Binder design review: Activator of Hsp90 ATPase homologue 1/2-like protein

The target is an Activator of Hsp90 ATPase homologue 1/2-like C-terminal domain-containing protein. Its site combines a helical face bearing acidic and nonpolar side chains, hydrophobic strand residues, and surrounding loops that include the C-terminal tail. The binder is a helical minibinder of 92 residues.

Target sequence: MDNYSNTLEVKATSDKIYGALTRTIPLWWSEMFEGSSAHKDDVFTIRFGDNIHKTMRVKEVIPGSRISWYVEDSLIAIPTLKNQKEWIGTTIVWEMEQNESSGLLRLTHVGLQPSIECYEVCSVGWEQFISSLKLFLETGKGNPYLKNGI

Starting binder sequence: SRIKRMIRKSKRHIIELIAVHPYSVKAIVVMHFLIFIEKGKIDPRKNKKILRKAKRLMKEYKREIKEKGVLSKESKRKVDEVIAVIEKLLRM

Predicted structure:
Amino acid sequence: MDNYSNTLEVKATSDKIYGALTRTIPLWWSEMFEGSSAHKDDVFTIRFGDNIHKTMRVKEVIPGSRISWYVEDSLIAIPTLKNQKEWIGTTIVWEMEQNESSGLLRLTHVGLQPSIECYEVCSVGWEQFISSLKLFLETGKGNPYLKNGI
Amino acid sequence: SRIKRMIRKSKRHIIELIAVHPYSVKAIVVMHFLIFIEKGKIDPRKNKKILRKAKRLMKEYKREIKEKGVLSKESKRKVDEVIAVIEKLLRM
Repeated sequence: MDNYSNTLEVKATSDKIYGALTRTIPLWWSEMFEGSSAHKDDVFTIRFGDNIHKTMRVKEVIPGSRISWYVEDSLIAIPTLKNQKEWIGTTIVWEMEQNESSGLLRLTHVGLQPSIECYEVCSVGWEQFISSLKLFLETGKGNPYLKNGI
Repeated sequence: SRIKRMIRKSKRHIIELIAVHPYSVKAIVVMHFLIFIEKGKIDPRKNKKILRKAKRLMKEYKREIKEKGVLSKESKRKVDEVIAVIEKLLRM
């Protein structure tokens, strides 16, 4: 019943966190990025090679505070998955707060629950990319999926 | 039970590898195959093509870690141990 969630403290302002989620997604998530993520109703797609893609529509934008993405399309083409489109219809919610020189960042993926076939693998994926986002925010260099990735 | 313990160790190795090296879809796909075998969703005796793909993906991952950085002795050991588990599953 519980949606995937992750809360972390980052040594960055809420404005920098907001910028990473709206302008520099390719620097922490995937270099295979197309579209735009800055404004409500913007649509962007990230890919992980030829067999995995995710397309998000920006639904809520409150600068420095809250962003949500509705997943309009998704393919996770791993041969043993019976449902390769489990992200479709889910919502990714980012909440951020400023606490002096640090930001508190919460991710909630509404609809990514233990009953979802990909839950364990997708949760590990989120752990990796949340770590990449933190690294990007704190050092200027993330660990995204590379365009010529492994 | 022995098979499940080997798989759980391999999953742990993959998690540790992706924490210190660039994100890899190849490593994630292999972990997904191992999870499905552990949960009984696929039978390794009946799915040799998937196991051969898993072995190939781990070998490619090893080469790409080396190409894009330094493959430490510890990371090499973890990759090689995952490959060894896949080879044991292939012999079932």

All structures and binding effects described here are predicted by computation, and none is measured. Each mutant carries one substitution in the binder and is compared with the baseline, the best design up to that point.

1. F36W, in helix 2, is expected to hurt binding. Binder F36 rests against target loop residues T80 and E117, a polar setting for an aromatic ring. With tryptophan, the model cannot place the binder reliably, so the new contacts are unknown. The larger ring may be hard to accommodate between these loops. The starting design remains the baseline.

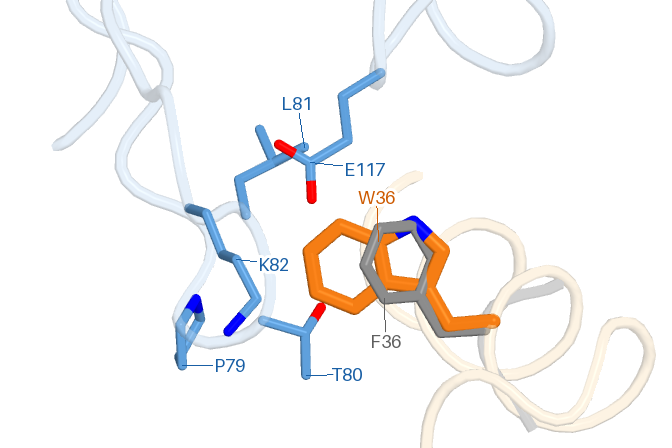
F36W is overlaid on the earlier design's pose near target T80, L81 and E117, with the old side chain in gray, the new one in orange and target residues in blue. The close-ups each come from a single predicted structure, whose polar contacts are dashed; the text counts only contacts that most of the models share.

2. Y23V, in the loop between helices 1 and 2, is disfavored by the calculation. Binder Y23 lies among target F48, Q128, F129 and Y145, a largely aromatic cluster. The mutant yields no dependable complex. Valine is hydrophobic, but it is probably too short to cover the surface that a ring reaches, and tyrosine stays.

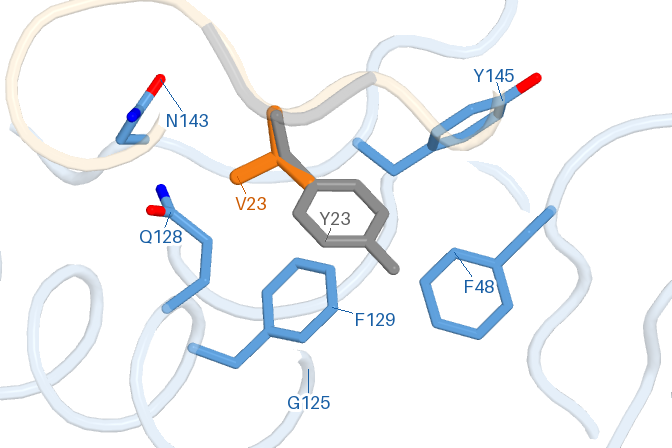
Y23V is shown with target F48, Q128, F129 and Y145.

3. Y23E makes the design less likely to bind, by the model. It replaces the ring that meets target F48, F129 and Y145 with a carboxylate, and the binding arrangement becomes uncertain. The likely costs are lost aromatic contact and the removal of water from a charged group in nonpolar surroundings. The baseline is unchanged.

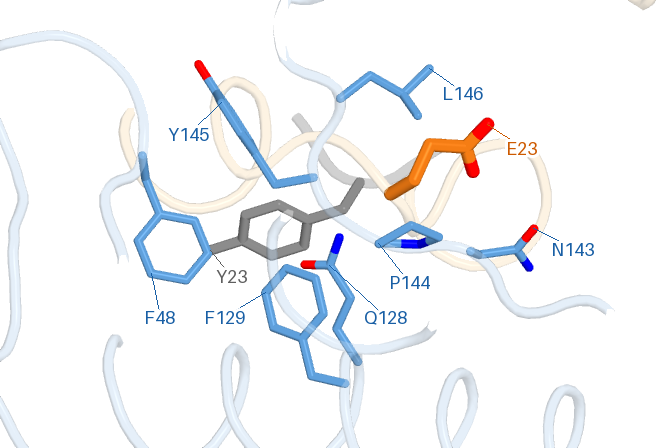
Y23E is shown beside target F48, Q128, F129 and Y145.

4. V25M, at the start of helix 2, is expected to hurt. Binder V25 touches target F48 and Y145, while its backbone hydrogen-bonds to the backbone of target I150. No trustworthy placement emerges for the mutant. Where the two main chains come this close, a compact side chain may fit better than a long, flexible one. Valine is retained.

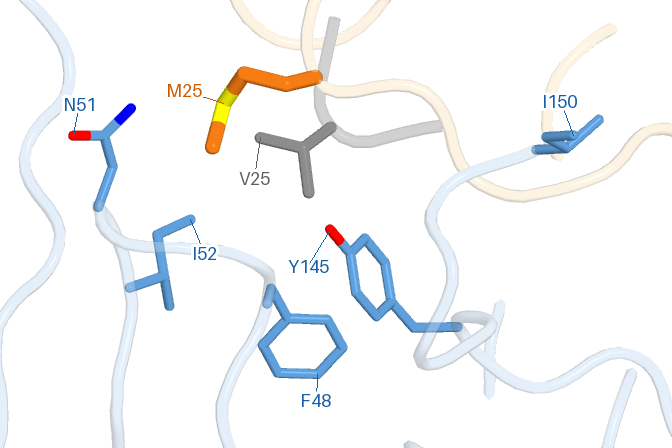
V25M appears with target F48, I52, Y145 and I150.

5. The calculation disfavors I35G, further along helix 2. Binder I35 leans against target E120, and the mutant's contacts cannot be established. Glycine removes the side chain and also tends to destabilize a helix, so either effect could account for the result. The substitution is dropped.

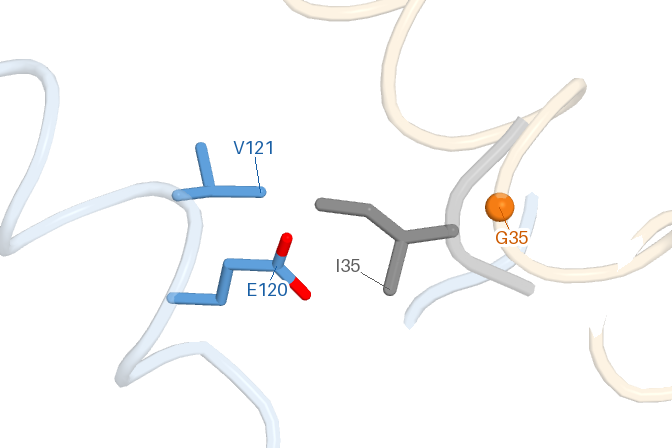
I35G is shown next to target E120 and V121.

6. With I18Y, in helix 1, the model rates binding as less likely. Binder I18 sits against target Q128 and forms a backbone hydrogen bond to it. The tyrosine version has no well-defined bound position. One possible reason is that its bulkier ring crowds the target helix. The starting design is still the baseline.

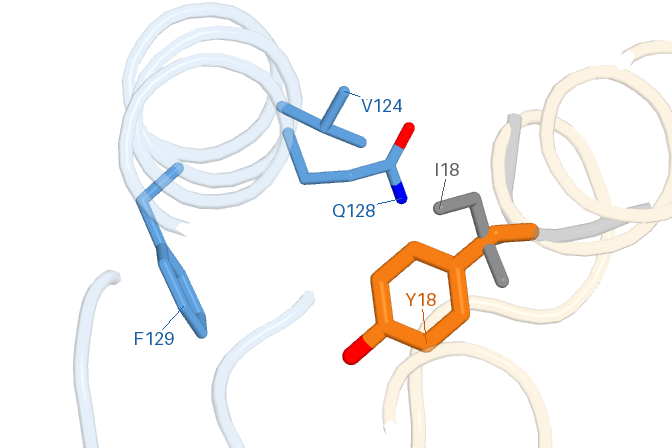
I18Y is overlaid on the earlier design's pose beside target V124, Q128 and F129.

7. F36K is strongly favored by the calculation. Where phenylalanine only rests against target T80 and E117, lysine forms a salt bridge with E117 and hydrogen-bonds to the backbone of T80 while still lying along that residue. Binder V29 also gains contact with target P79, and binder H32 settles against target T80. Taken with the tryptophan result, this suggests that the spot suits a flexible, positively charged side chain better than an aromatic one. F36K enters the baseline.

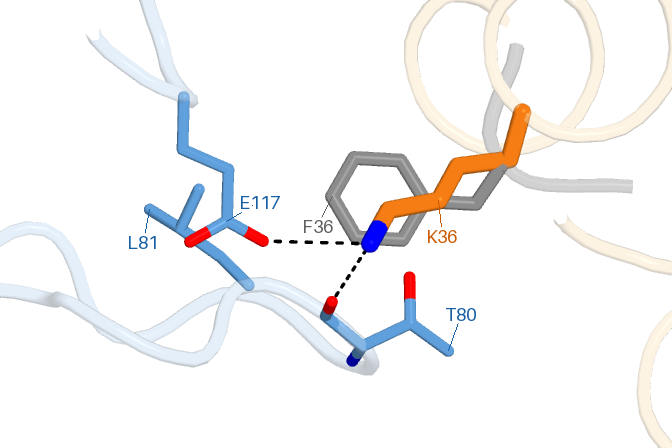
F36K is shown with target T80, L81 and E117.

8. K39V, late in helix 2, is expected to hurt greatly. Binder K39 forms a salt bridge with target E120 in the starting design but only grazes it in the current baseline. The valine mutant cannot be positioned with confidence. So faint a contact does not explain so large a loss, though the poor helix-forming tendency of beta-branched valine may contribute. Lysine stays.

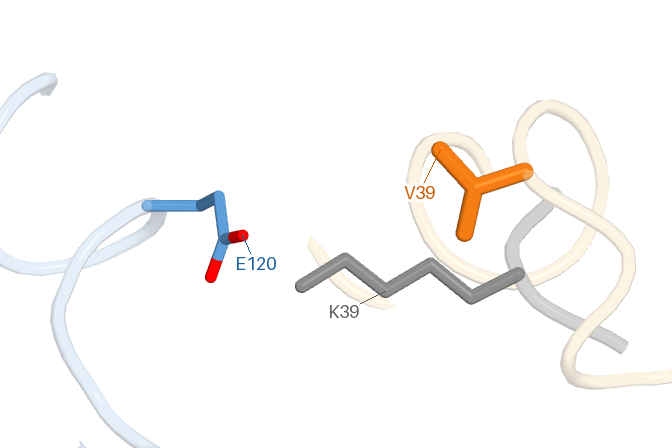
K39V is shown near target E120.

9. I50H, in helix 3, is expected to help. Binder I50 has marginal contact with target T80, and histidine makes no consistent contact with the target. Elsewhere, the backbone hydrogen bond from binder H21 to target N143 disappears. These contacts do not explain the gain, although a polar residue may be better suited to this peripheral position. The baseline becomes F36K/I50H.

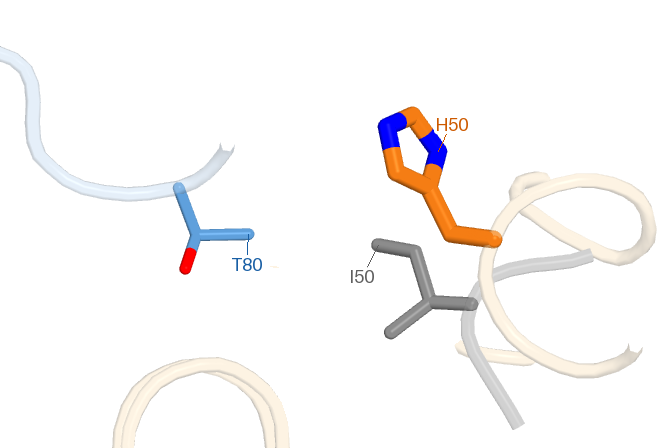
I50H appears with target T80.

10. Y23R leaves the design far less likely to bind, by the model. In the baseline, binder Y23 still meets target F48, Q128, F129 and Y145, whereas the mutant gives no reliable interface. Arginine is long and can stack against aromatic rings, yet it is disfavored here, as glutamate is. The cluster appears to accept neither charge readily, and the substitution is not kept.

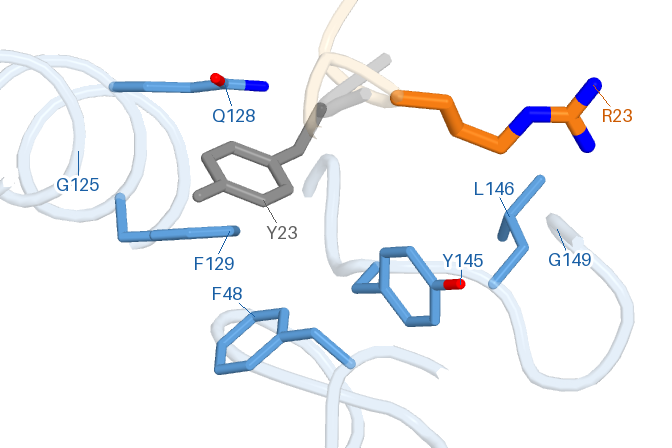
Y23R is overlaid on the earlier design's pose among target F48, Q128, F129 and Y145.

11. The calculation favors E64K, in helix 3. Glutamate only brushes target I150, while lysine lies against it more fully. Binder I18 meanwhile loses contact with target V124. The longer aliphatic stretch of lysine may be a better partner for isoleucine. Because I150 ends the target chain, attraction to its terminal carboxylate is also conceivable, although no salt bridge is seen. The baseline becomes F36K/I50H/E64K.

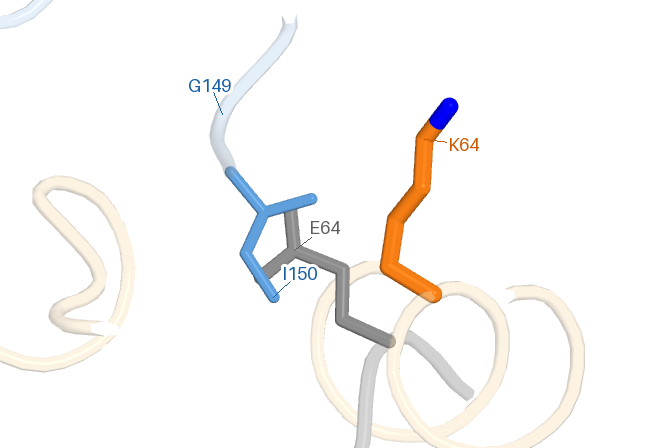
E64K is shown beside target G149 and I150.

12. K39M is expected to make little difference. The faint contact between lysine and target E120 goes, and methionine finds no steady partner. Binder P22 gains contact with target I150, while binder I18 loses its backbone hydrogen bond to target Q128. The charge at position 39 therefore seems dispensable. Lysine and methionine are both long, unbranched and comfortable in helices, which may be what separates them from valine. The baseline keeps K39.

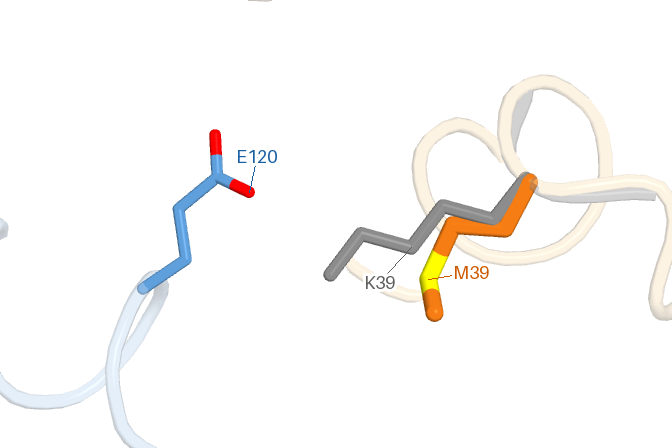
K39M is shown with target E120.

13. P22G, in the loop before helix 2, makes binding more likely, by the model. Proline contacts target L146, whereas glycine lies just within reach of target Q128 and N143. Binder Y23 gains contact with target G125, and binder I28 with target I78. In exchange, binder I18 loses its backbone hydrogen bond to target Q128, and binder M31 parts from target V121. Since glycine itself touches so little, the benefit plausibly comes from a freer loop that lets nearby side chains settle. P22G is carried forward.

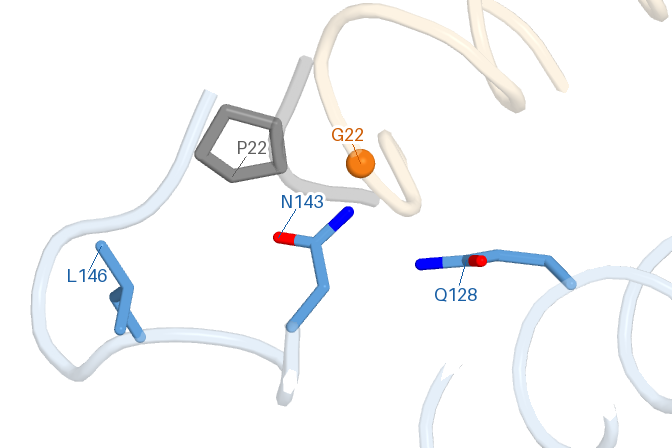
P22G appears with target Q128, N143 and L146.

14. Y23F is about neutral in the calculation. Phenylalanine keeps the tyrosine's contacts with target F48, G125, F129 and Y145 and also reaches target I52, which binder V25 no longer touches. Set beside the valine, glutamate and arginine mutants, this suggests that the aromatic ring matters and the hydroxyl adds little. The baseline retains Y23.

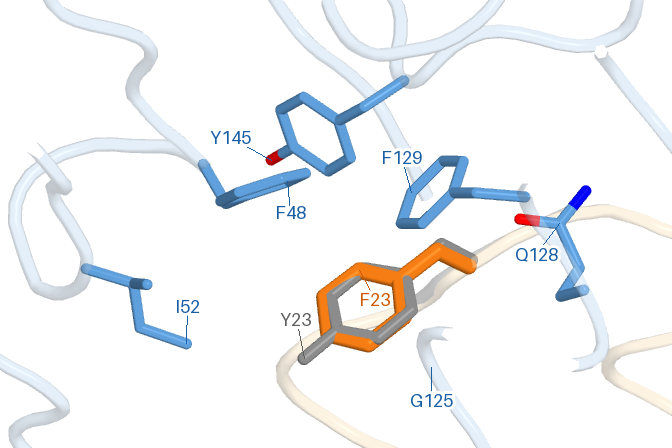
Y23F is shown among target F48, I52, G125, F129 and Y145.

15. K26W, early in helix 2, leaves the design about as likely to bind, by the model. Lysine hydrogen-bonds to the backbone of target I150. Tryptophan rests against that residue, and the backbones of binder W26 and V25 both form hydrogen bonds with its backbone. One way of holding the target's tail seems to replace another with no net gain, so the baseline stands.

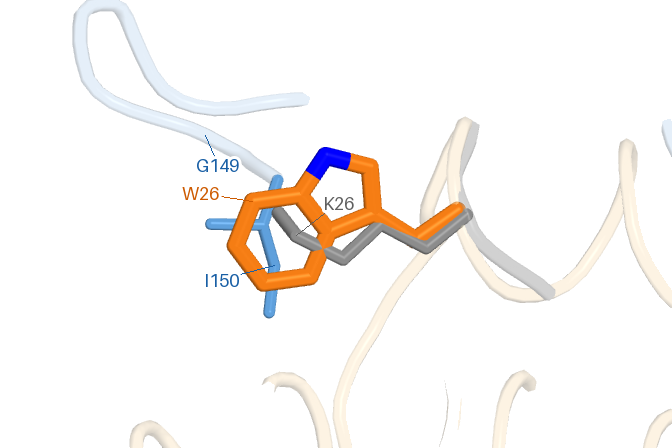
K26W is shown next to target G149 and I150.

The best design overall is P22G/F36K/I50H/E64K. The calculation favors it strongly over the starting design and predicts its interface with confidence.

Final binder sequence: SRIKRMIRKSKRHIIELIAVHGYSVKAIVVMHFLIKIEKGKIDPRKNKKHLRKAKRLMKEYKRKIKEKGVLSKESKRKVDEVIAVIEKLLRM

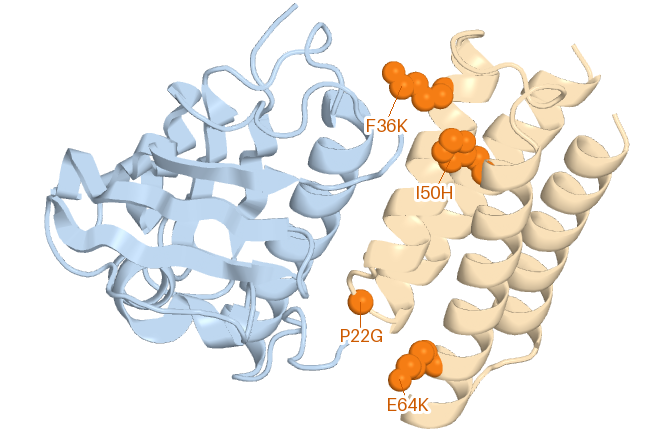
The final complex shows the target in pale blue and the binder in pale orange, with the P22G/F36K/I50H/E64K substitutions as orange spheres.

The predictions favor a binder that presents an aromatic ring, tyrosine or phenylalanine, at position 23 to target F48, G125, F129 and Y145. Beside it, they prefer glycine to proline at 22, and compact valine to methionine at 25, against target F48 and I52. The largest predicted gain comes from lysine at 36, which pairs with target E117 and lies along target T80. Lysine is also preferred to glutamate at 64, where it joins binder S24, K26, Y61 and K68 around target I150. Histidine is favored at 50 for reasons the contacts leave open.

The rest of the modelled interface relies largely on helix 2. Binder I28, V29, H32 and F33 cover the target loop from I78 to L81, and binder M31 and I35 meet target E120, which also forms a salt bridge with binder K11 in helix 1. Of these binder positions, only 35 is tested, and isoleucine is preferred there. Position 39 accepts a long, unbranched side chain with or without charge, and 26 accepts lysine or tryptophan. The predictions argue against a small or charged residue at 23, tyrosine at 18, aromatic bulk at 36, glycine at 35 and valine at 39.